The binder covered a mixed surface on the catalytic subunit of molybdopterin synthase, where exposed leucine, tyrosine and tryptophan side chains lay among acidic residues.

Target sequence: MAVSIQTEPFDPGAETNAFLLANAGAGAAVTFTGLVRSQPEDPIGALILECYPELAINQVTAMIEQAVVRFGLIRAKVIHRYGTLRPGEPIVQVMALAPHREAAFQGAEFLMDYLKTDAPFWKQEETPDGTRWVDAKSQDDAAKARWE

Starting binder, a 73-residue minibinder: NPEYDRLTRQLKALERQSRKDMAAIKAKYPTDSSDDKRKRMAALDAHWAKFRKDYDAILDKMLIALRAMKANQ

Predicted complex (target, then binder):
């Protein structure tokens, strides 16, 4: 499957190796892994992600199809978690396989920009002071728009 | 699927309106005074409750549309 929307942890290294096994015609692959970030000056205990998995699968599948056609990718894959995640855990992995490095970089960046704007994840952070919502930023919409 | 696509556009419009509404709340209560902080947080909390409700209502309709598409396979 090109899309996994899951509560379970995943191993980005193992997923990269599996993704690269079928590589006919490829000259490059790009993988991106997003992690739960916590810093001493603004610590969080958990990141809470909620979604409608069936809708997320459909939306991400459509974005992969667009990226493949637009950038001439050989293949792409997205893994995205939901539920309760802890600092340092992988949230998302985007992988793009292409004949040349420019297409692989563009495909991976395009998919990440769209994931930030199209995937309907409700994001909350647990902090020592309580739970807070994570706001969407207008820069994410502008970054996505540059691909149009 | 035209219904699913229409609902997707509604979702994006709601997101854009939400960002405008949050910006307006922040502009209305812009200072670090305790009064502004309290009013700003109350208004943002109310905004998020309404936004979540409206957004999920659209997602519910999108899920119905998606399942109807799959049932016709």
């Amino acid at each position: 499957m090109a899309v996994s929307i899951q509560t379970e942890p995943f191993d980005p290294g193992a997923e990269t190796n599996a993704f690269l096994l079928a590589n006919a015609g490829a000259g490059a692959a790009v993988t991106f892994t997003g992690l739960v970030r916590s810093q001493p000056e603004d610590p969080i205990g958990a990141l809470i992600l909620e979604c409608y998995p069936e809708l997320a699968i459909n939306q991400v599948t459509a974005m992969i199809e667009q990226a493949v056609v637009r950038f001439g990718l050989i293949r792409a894959k997205v893994i995205h978690r939901y539920g309760t995640l802890r600092p340092g855990e992988p949230i998302v992995q985007v992988m793009a396989l292409a004949p040349h490095r420019e297409a692989a970089f563009q495909g991976a960046e395009f998919l990440m920009d769209y994931l930030k704007t199209d995937a309907p994840f409700w994001k909350q952070e647990e902090t020592p002071d309580g739970t807070r919502w994570v706001d969407a930023k207008s820069q994410d919409d502008a970054a996505k728009a540059r691909w149009e | 699927n035209p219904e699913y696509d229409r609902l997707t556009r509604q979702l994006k419009a709601l997101e854009r309106q939400s960002r405008k509404d949050m910006a307006a709340i922040k502009a209305k209560y812009p200072t670090d005074s305790s009064d502004d902080k309290r009013k700003r947080m109350a208004a943002l909390d109310a905004h998020w409750a309404k936004f979540r409700k409206d957004y999920d209502a659209i997602l519910d309709k999108m899920l119905i549309a998606l399942r109807a598409m799959k049932a016709n396979q």

The binder's second helix ran from a helical patch of the target, around Glu54, Leu55 and Asn58, to strands bearing Glu50, Trp122 and Trp133. Its first helix also reached the target's Asp118 and Asp141. Every structure and binding effect described here was a computational prediction, not a measurement. Each round made one mutation in the working design, the best binder so far.

## Round 1: p.Leu63Thr

The binder's Leu63, in the second helix, rested against the target's Glu54 and Leu55. With p.Leu63Thr included, the binder was predicted to fall far short of the working design. No reliable binding arrangement emerged. Threonine, shorter and more polar, probably could not cover the same nonpolar surface.

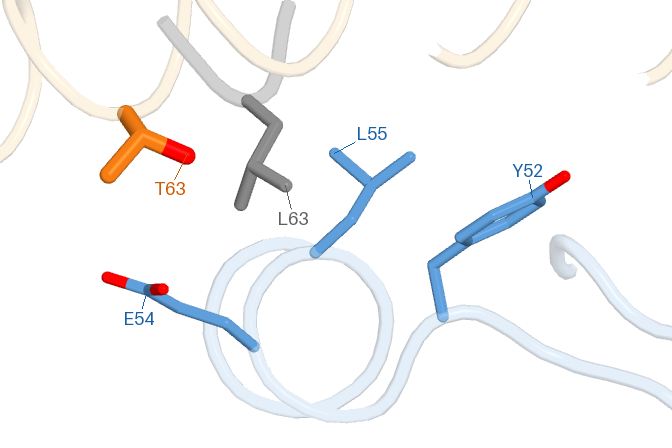
Close-up of p.Leu63Thr, with the old side chain gray, the new one orange, and target Tyr52, Glu54 and Leu55 blue. Only one of the repeated predictions is pictured each time, with dashes for its possible hydrogen bonds; the text follows the consensus of the predictions, so the two can differ.

## Round 2: p.Tyr55Phe

This mutation removed the hydroxyl from the binder's Tyr55, which lay against the target's Trp122. The model suggested that p.Tyr55Phe severely hindered recognition, and it could not place the binder with confidence. A polar tip may have mattered here, although the tyrosine had shown no hydrogen bond to the target.

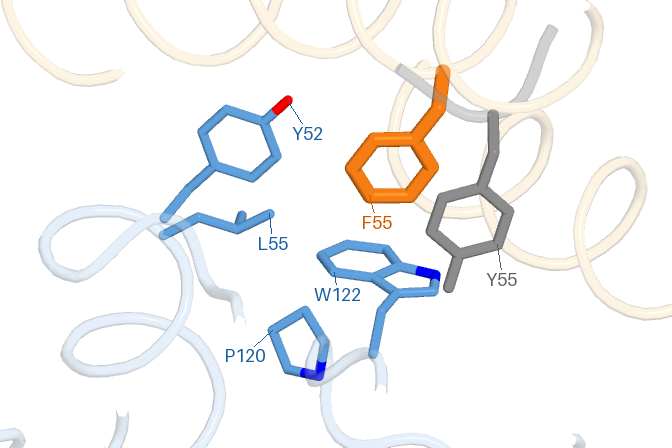
The p.Tyr55Phe site with target Tyr52, Leu55, Pro120 and Trp122.

## Round 3: p.Leu66Met

Binder Leu66 nestled against target Glu54, Leu55 and Asn58. For p.Leu66Met, the computed result was a large regression from the working design. The binder's placement became uncertain. Methionine is also hydrophobic, so its longer, more flexible shape may have been the difficulty.

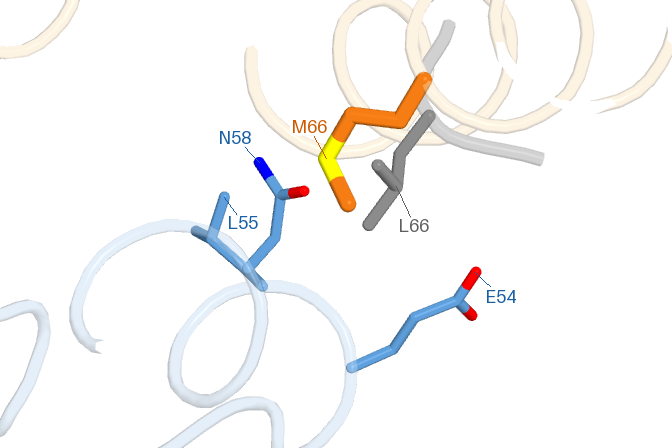
The p.Leu66Met site with target Glu54, Leu55 and Asn58.

## Round 4: p.Arg52Trp

The binder's Arg52 formed a salt bridge with the target's Glu50 and leaned on Trp122. Carrying p.Arg52Trp, the binder was expected to be much weaker than the working design. No dependable complex was found. A bulky, neutral ring could not replace the charge pairing, which probably contributed.

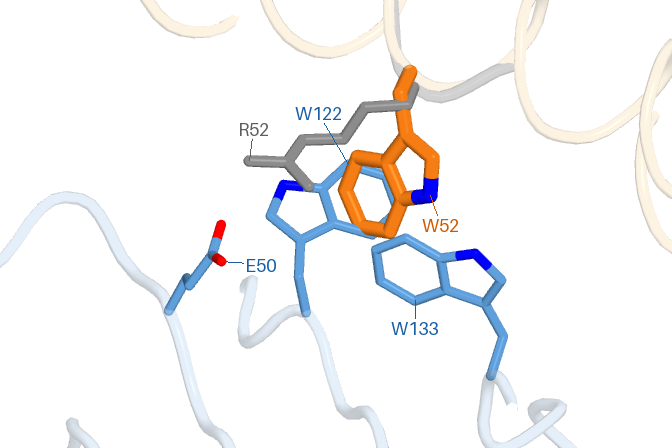
The p.Arg52Trp variant laid onto the earlier pose, with target Glu50, Trp122 and Trp133.

## Round 5: p.Leu63Ile

Here the binder's Leu63, packed against target Glu54 and Leu55, was exchanged for its isomer. Predicted affinity after p.Leu63Ile stood far below that of the working design, with no trustworthy pose. Isoleucine preserves size and hydrophobicity but branches nearer the backbone, suggesting that leucine's particular shape mattered.

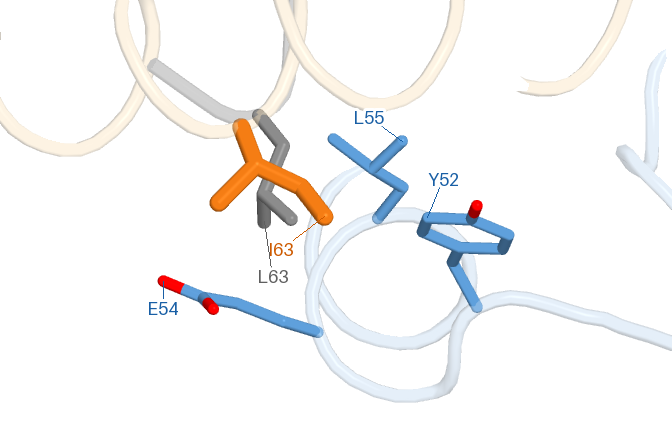
The p.Leu63Ile site with target Tyr52, Glu54 and Leu55.

## Round 6: p.Leu66Asn

A small polar amide replaced the binder's Leu66, the neighbour of target Glu54, Leu55 and Asn58. With p.Leu66Asn included, the binder was predicted to track the working design closely. However, it adopted a different pose, in which Asn66 made no lasting target contact. The tie therefore did not show that asparagine suited the original site, and leucine was kept.

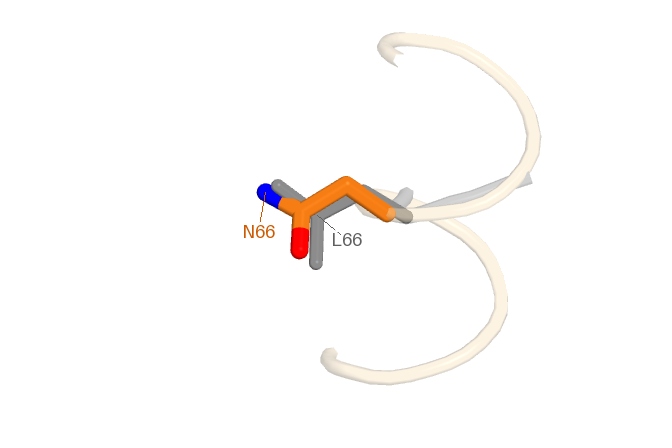
The p.Leu66Asn site, with the old binder laid onto the new pose and no target residue near enough to draw.

## Round 7: p.Glu15Met

Glu15, in the binder's first helix, only grazed the target's Thr117. The model suggested that p.Glu15Met left recognition essentially unaffected. Methionine grazed the same residue, and binder Lys12 no longer sat near the like charge of target Lys144. That relief apparently counted for little, and glutamate stayed.

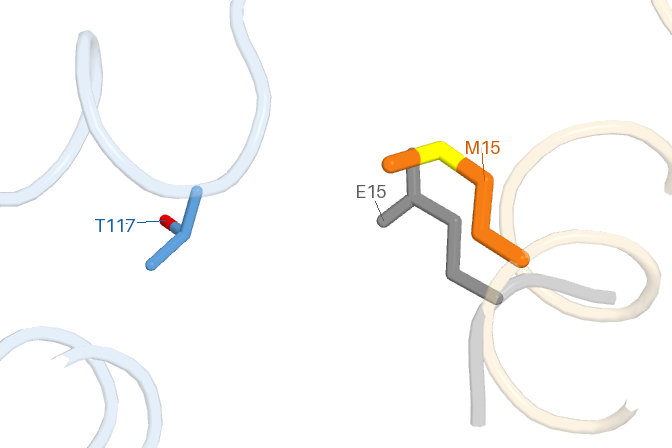
The p.Glu15Met site with target Thr117.

## Round 8: p.Arg19Ile

The binder's Arg19 touched target Ser138 and formed a salt bridge with Asp141. For p.Arg19Ile, the computed result was no appreciable change, and the mutation was not adopted. Isoleucine held neither contact. The bridge may have been worth little because water competes well for exposed charges.

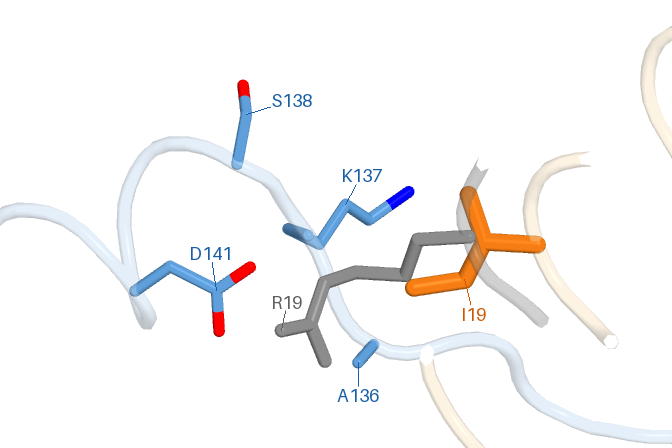
The p.Arg19Ile site with target Ala136, Lys137, Ser138 and Asp141.

## Round 9: p.Arg40Lys

Arg40, in the binder's second helix, had no persistent contact with the target. Carrying p.Arg40Lys, the binder was expected to be about as strong as the working design. Lysine preserved the charge and likewise stayed clear of the target, plausibly explaining the tie. Arginine remained.

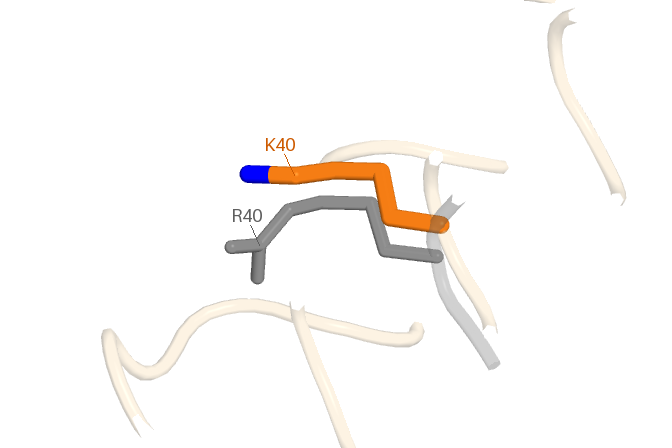
The p.Arg40Lys site, with no target residue near enough to draw.

## Round 10: p.Met41Lys

The binder's neighbouring Met41 also lacked a stable target contact. Predicted affinity after p.Met41Lys stood above that of the working design, and the mutation was carried forward. Lys41 just brushed target Thr131, while binder Trp48 gained packing on target Val134, and binder Arg52 on target Trp133. A positive charge may have suited the target's nearby Asp129 and Asp135, but the lysine's faint contact did not itself explain the gain.

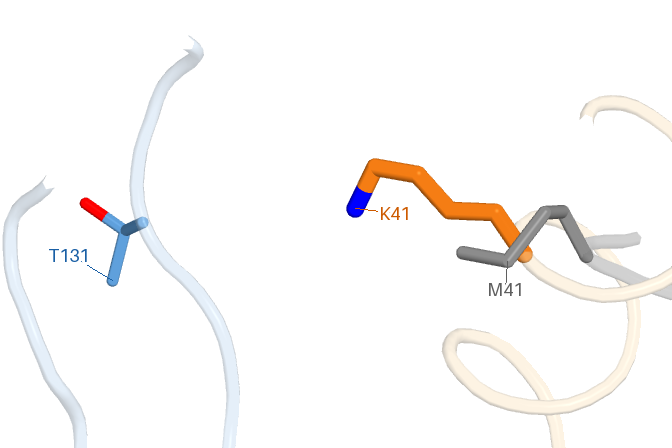
The p.Met41Lys site with target Thr131.

## Round 11: p.Arg52Asn

Binder Arg52 now paired with target Glu50 and lay against Trp122 and Trp133. With p.Arg52Asn included, the binder was predicted to underperform the working design. Asparagine kept only the Trp133 contact. At the target's Trp122, binder Phe51 lost its packing, Asp56 traded a hydrogen bond for packing, and Leu59 made contact. As with tryptophan, the missing charge opposite Glu50 was a likely cause.

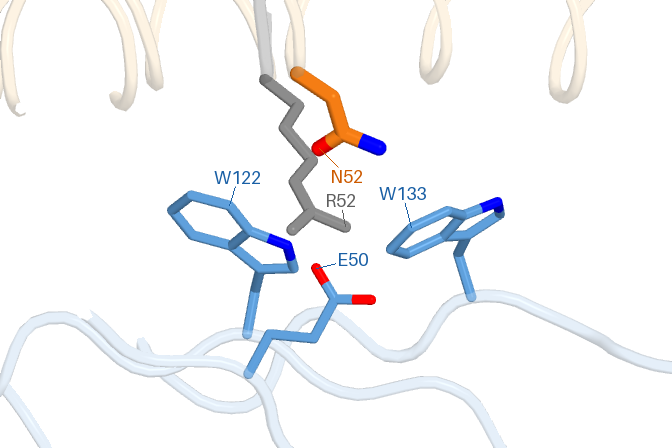
The p.Arg52Asn site with target Glu50, Trp122 and Trp133.

## Round 12: p.Lys20Arg

Lys20, in the binder's first helix, did not consistently reach the target. The model suggested that p.Lys20Arg made little difference to recognition, so lysine stayed. Arginine made no lasting contact either. Binder Trp48 lost its packing on target Val134 and Asp135, as did binder Arg52 on target Trp133, implying that these contacts were not decisive.

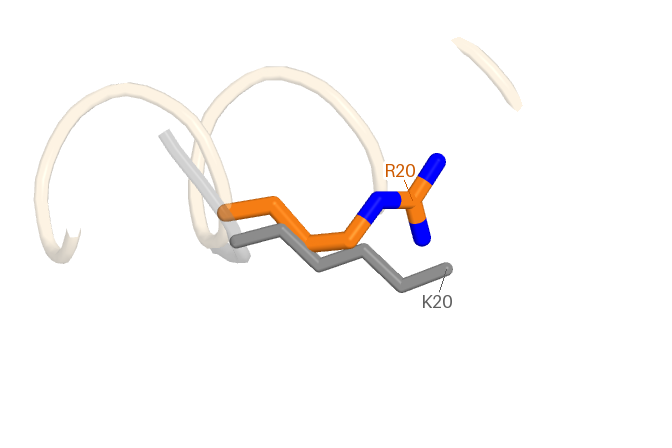
The p.Lys20Arg site, with no target residue near enough to draw.

## Round 13: p.Asp35Glu

Asp35, in the binder's second helix, held no regular contact with the target. For p.Asp35Glu, the computed result was no real change, and aspartate was retained. Glutamate also stayed off the target. Binder Lys41 gained a hydrogen bond to the backbone of target Thr131, while binder Arg19 and Arg52 slipped off target Ser138 and Trp133, respectively. These shifts may have been minor or offsetting.

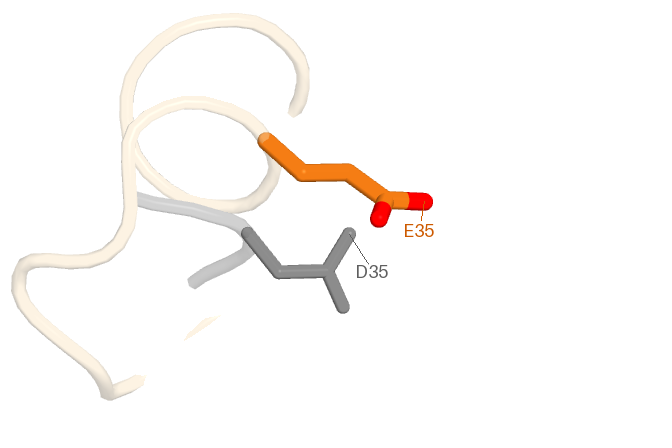
The p.Asp35Glu site, with no target residue near enough to draw.

## Round 14: p.Leu63Asp

This mutation put a carboxylate in place of binder Leu63, which packed against the target's helical patch at Glu54. Carrying p.Leu63Asp, the binder was expected to be far weaker than the working design. No convincing pose remained. Like threonine and isoleucine, aspartate lacked leucine's shape, and it probably added repulsion from Glu54.

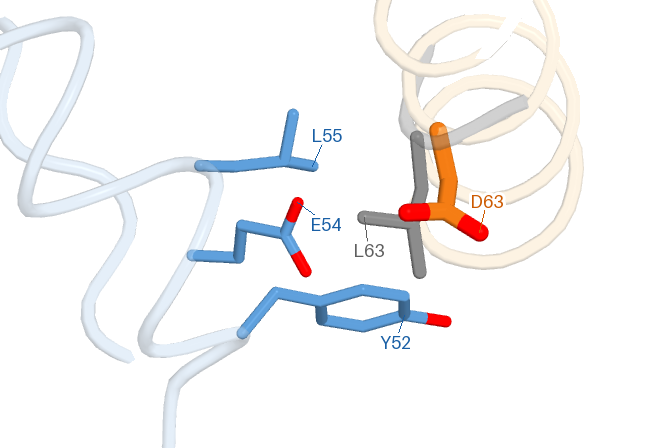
The p.Leu63Asp variant laid onto the earlier pose, with target Tyr52, Glu54 and Leu55.

## Round 15: p.Tyr55Arg

The binder's Tyr55 still rested on the target's Trp122. Predicted affinity after p.Tyr55Arg stood far above that of the working design, and the mutation was adopted. Arg55 kept the Trp122 packing and added a salt bridge to target Glu50. Arginine's flat, charged tip can lie against an aromatic ring while pairing with an acid, which probably explained the gain; phenylalanine had offered packing alone.

The surroundings shifted too. Binder Leu11 packed on target Trp122, binder Glu15 hydrogen-bonded to it, and binder Lys41 bonded to the backbone of target Thr131. Binder Trp48 left target Trp122 and Val134, and binder Arg19 left target Ser138.

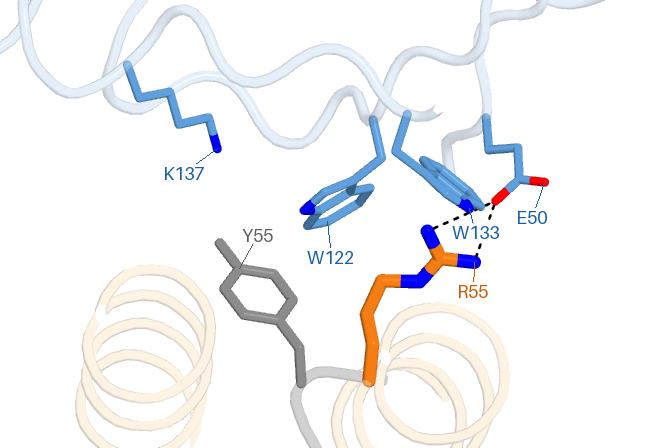
The p.Tyr55Arg site with target Glu50, Trp122, Trp133 and Lys137.

## Round 16: p.Met22Ile

Met22, in the binder's first helix, lay against the target's Asp135. With p.Met22Ile included, the binder was predicted to keep pace with the working design. Isoleucine lost the contact, suggesting that a nonpolar touch on this charged loop residue contributed little. Methionine stayed.

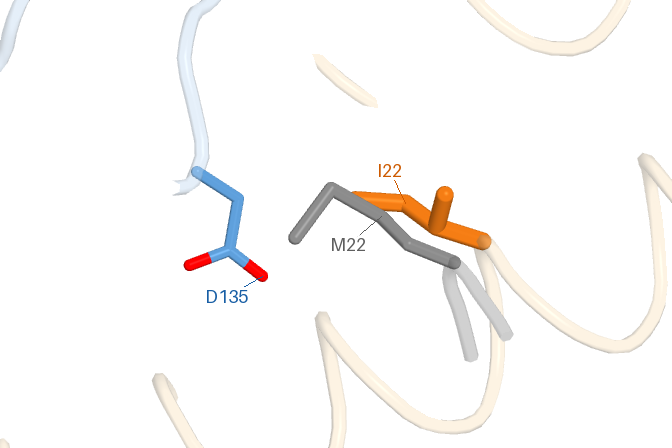
The p.Met22Ile site with target Asp135.

## Round 17: p.Asp60Tyr

Asp60, in the binder's second helix, was hydrogen-bonded to the target's Tyr52. The model suggested that p.Asp60Tyr hindered recognition. The new ring only skimmed Tyr52, and binder Lys41 lost its bond to target Thr131. A carboxylate was probably the better partner for the target tyrosine's hydroxyl.

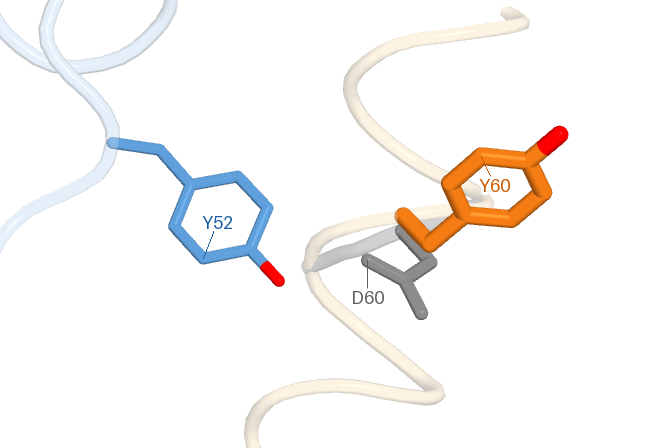
The p.Asp60Tyr site with target Tyr52.

## Round 18: p.Asp60Glu

This mutation lengthened binder Asp60, the hydrogen-bond partner of target Tyr52, by one carbon. For p.Asp60Glu, the computed result was essentially no change, and aspartate was kept. Glutamate preserved the bond and added packing on Tyr52, suggesting that the acidic group mattered more than its reach.

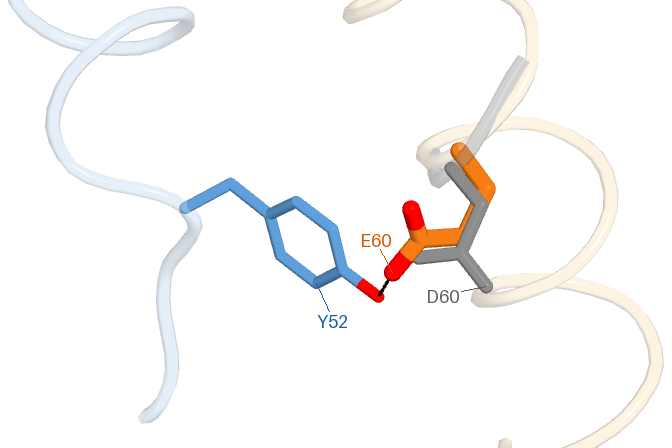
The p.Asp60Glu site with target Tyr52.

## The resulting design

The best design overall combined p.Met41Lys and p.Tyr55Arg. It was predicted to bind far better than the starting binder, with a confidently modelled interface.

Final sequence: NPEYDRLTRQLKALERQSRKDMAAIKAKYPTDSSDDKRKRKAALDAHWAKFRKDRDAILDKMLIALRAMKANQ

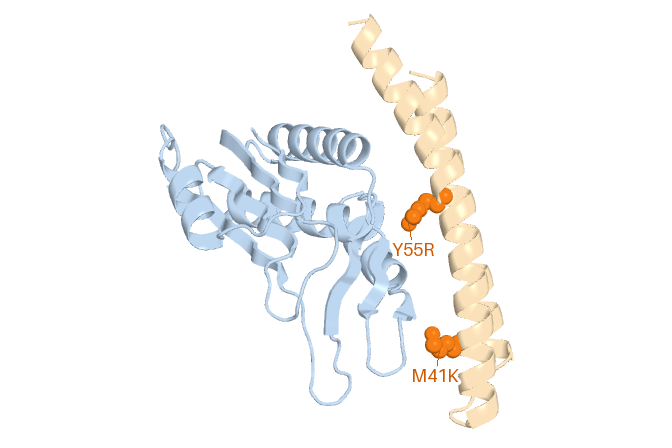
The whole final complex, with the target pale blue, the binder pale orange, and side chains differing from the start as orange spheres.

## What the target wanted

The predictions favored long, positively charged side chains where the target's Glu50 lay beside Trp122 and Trp133. Arginines at binder positions 52 and 55 supplied both charge pairing and packing. Lysine was preferred to methionine at binder position 41, and either acid served at position 60, opposite target Tyr52.

At the target's helical patch, the predictions favored leucine at binder positions 63 and 66, where even similar hydrophobic residues fared badly. Binder Tyr4, Leu59, Met62 and Arg67 also engaged this patch, and Leu11, Trp48 and Phe51 packed on the target's tryptophans, though none was mutated. Binder positions 15, 19, 20, 22, 35 and 40 tolerated the substitutions tried.

The changes to avoid in the binder, by these predictions, were losing the charge at 52, an entirely nonpolar ring at 55, tyrosine in place of the acid at 60, methionine at 66, and any departure from leucine's shape at 63.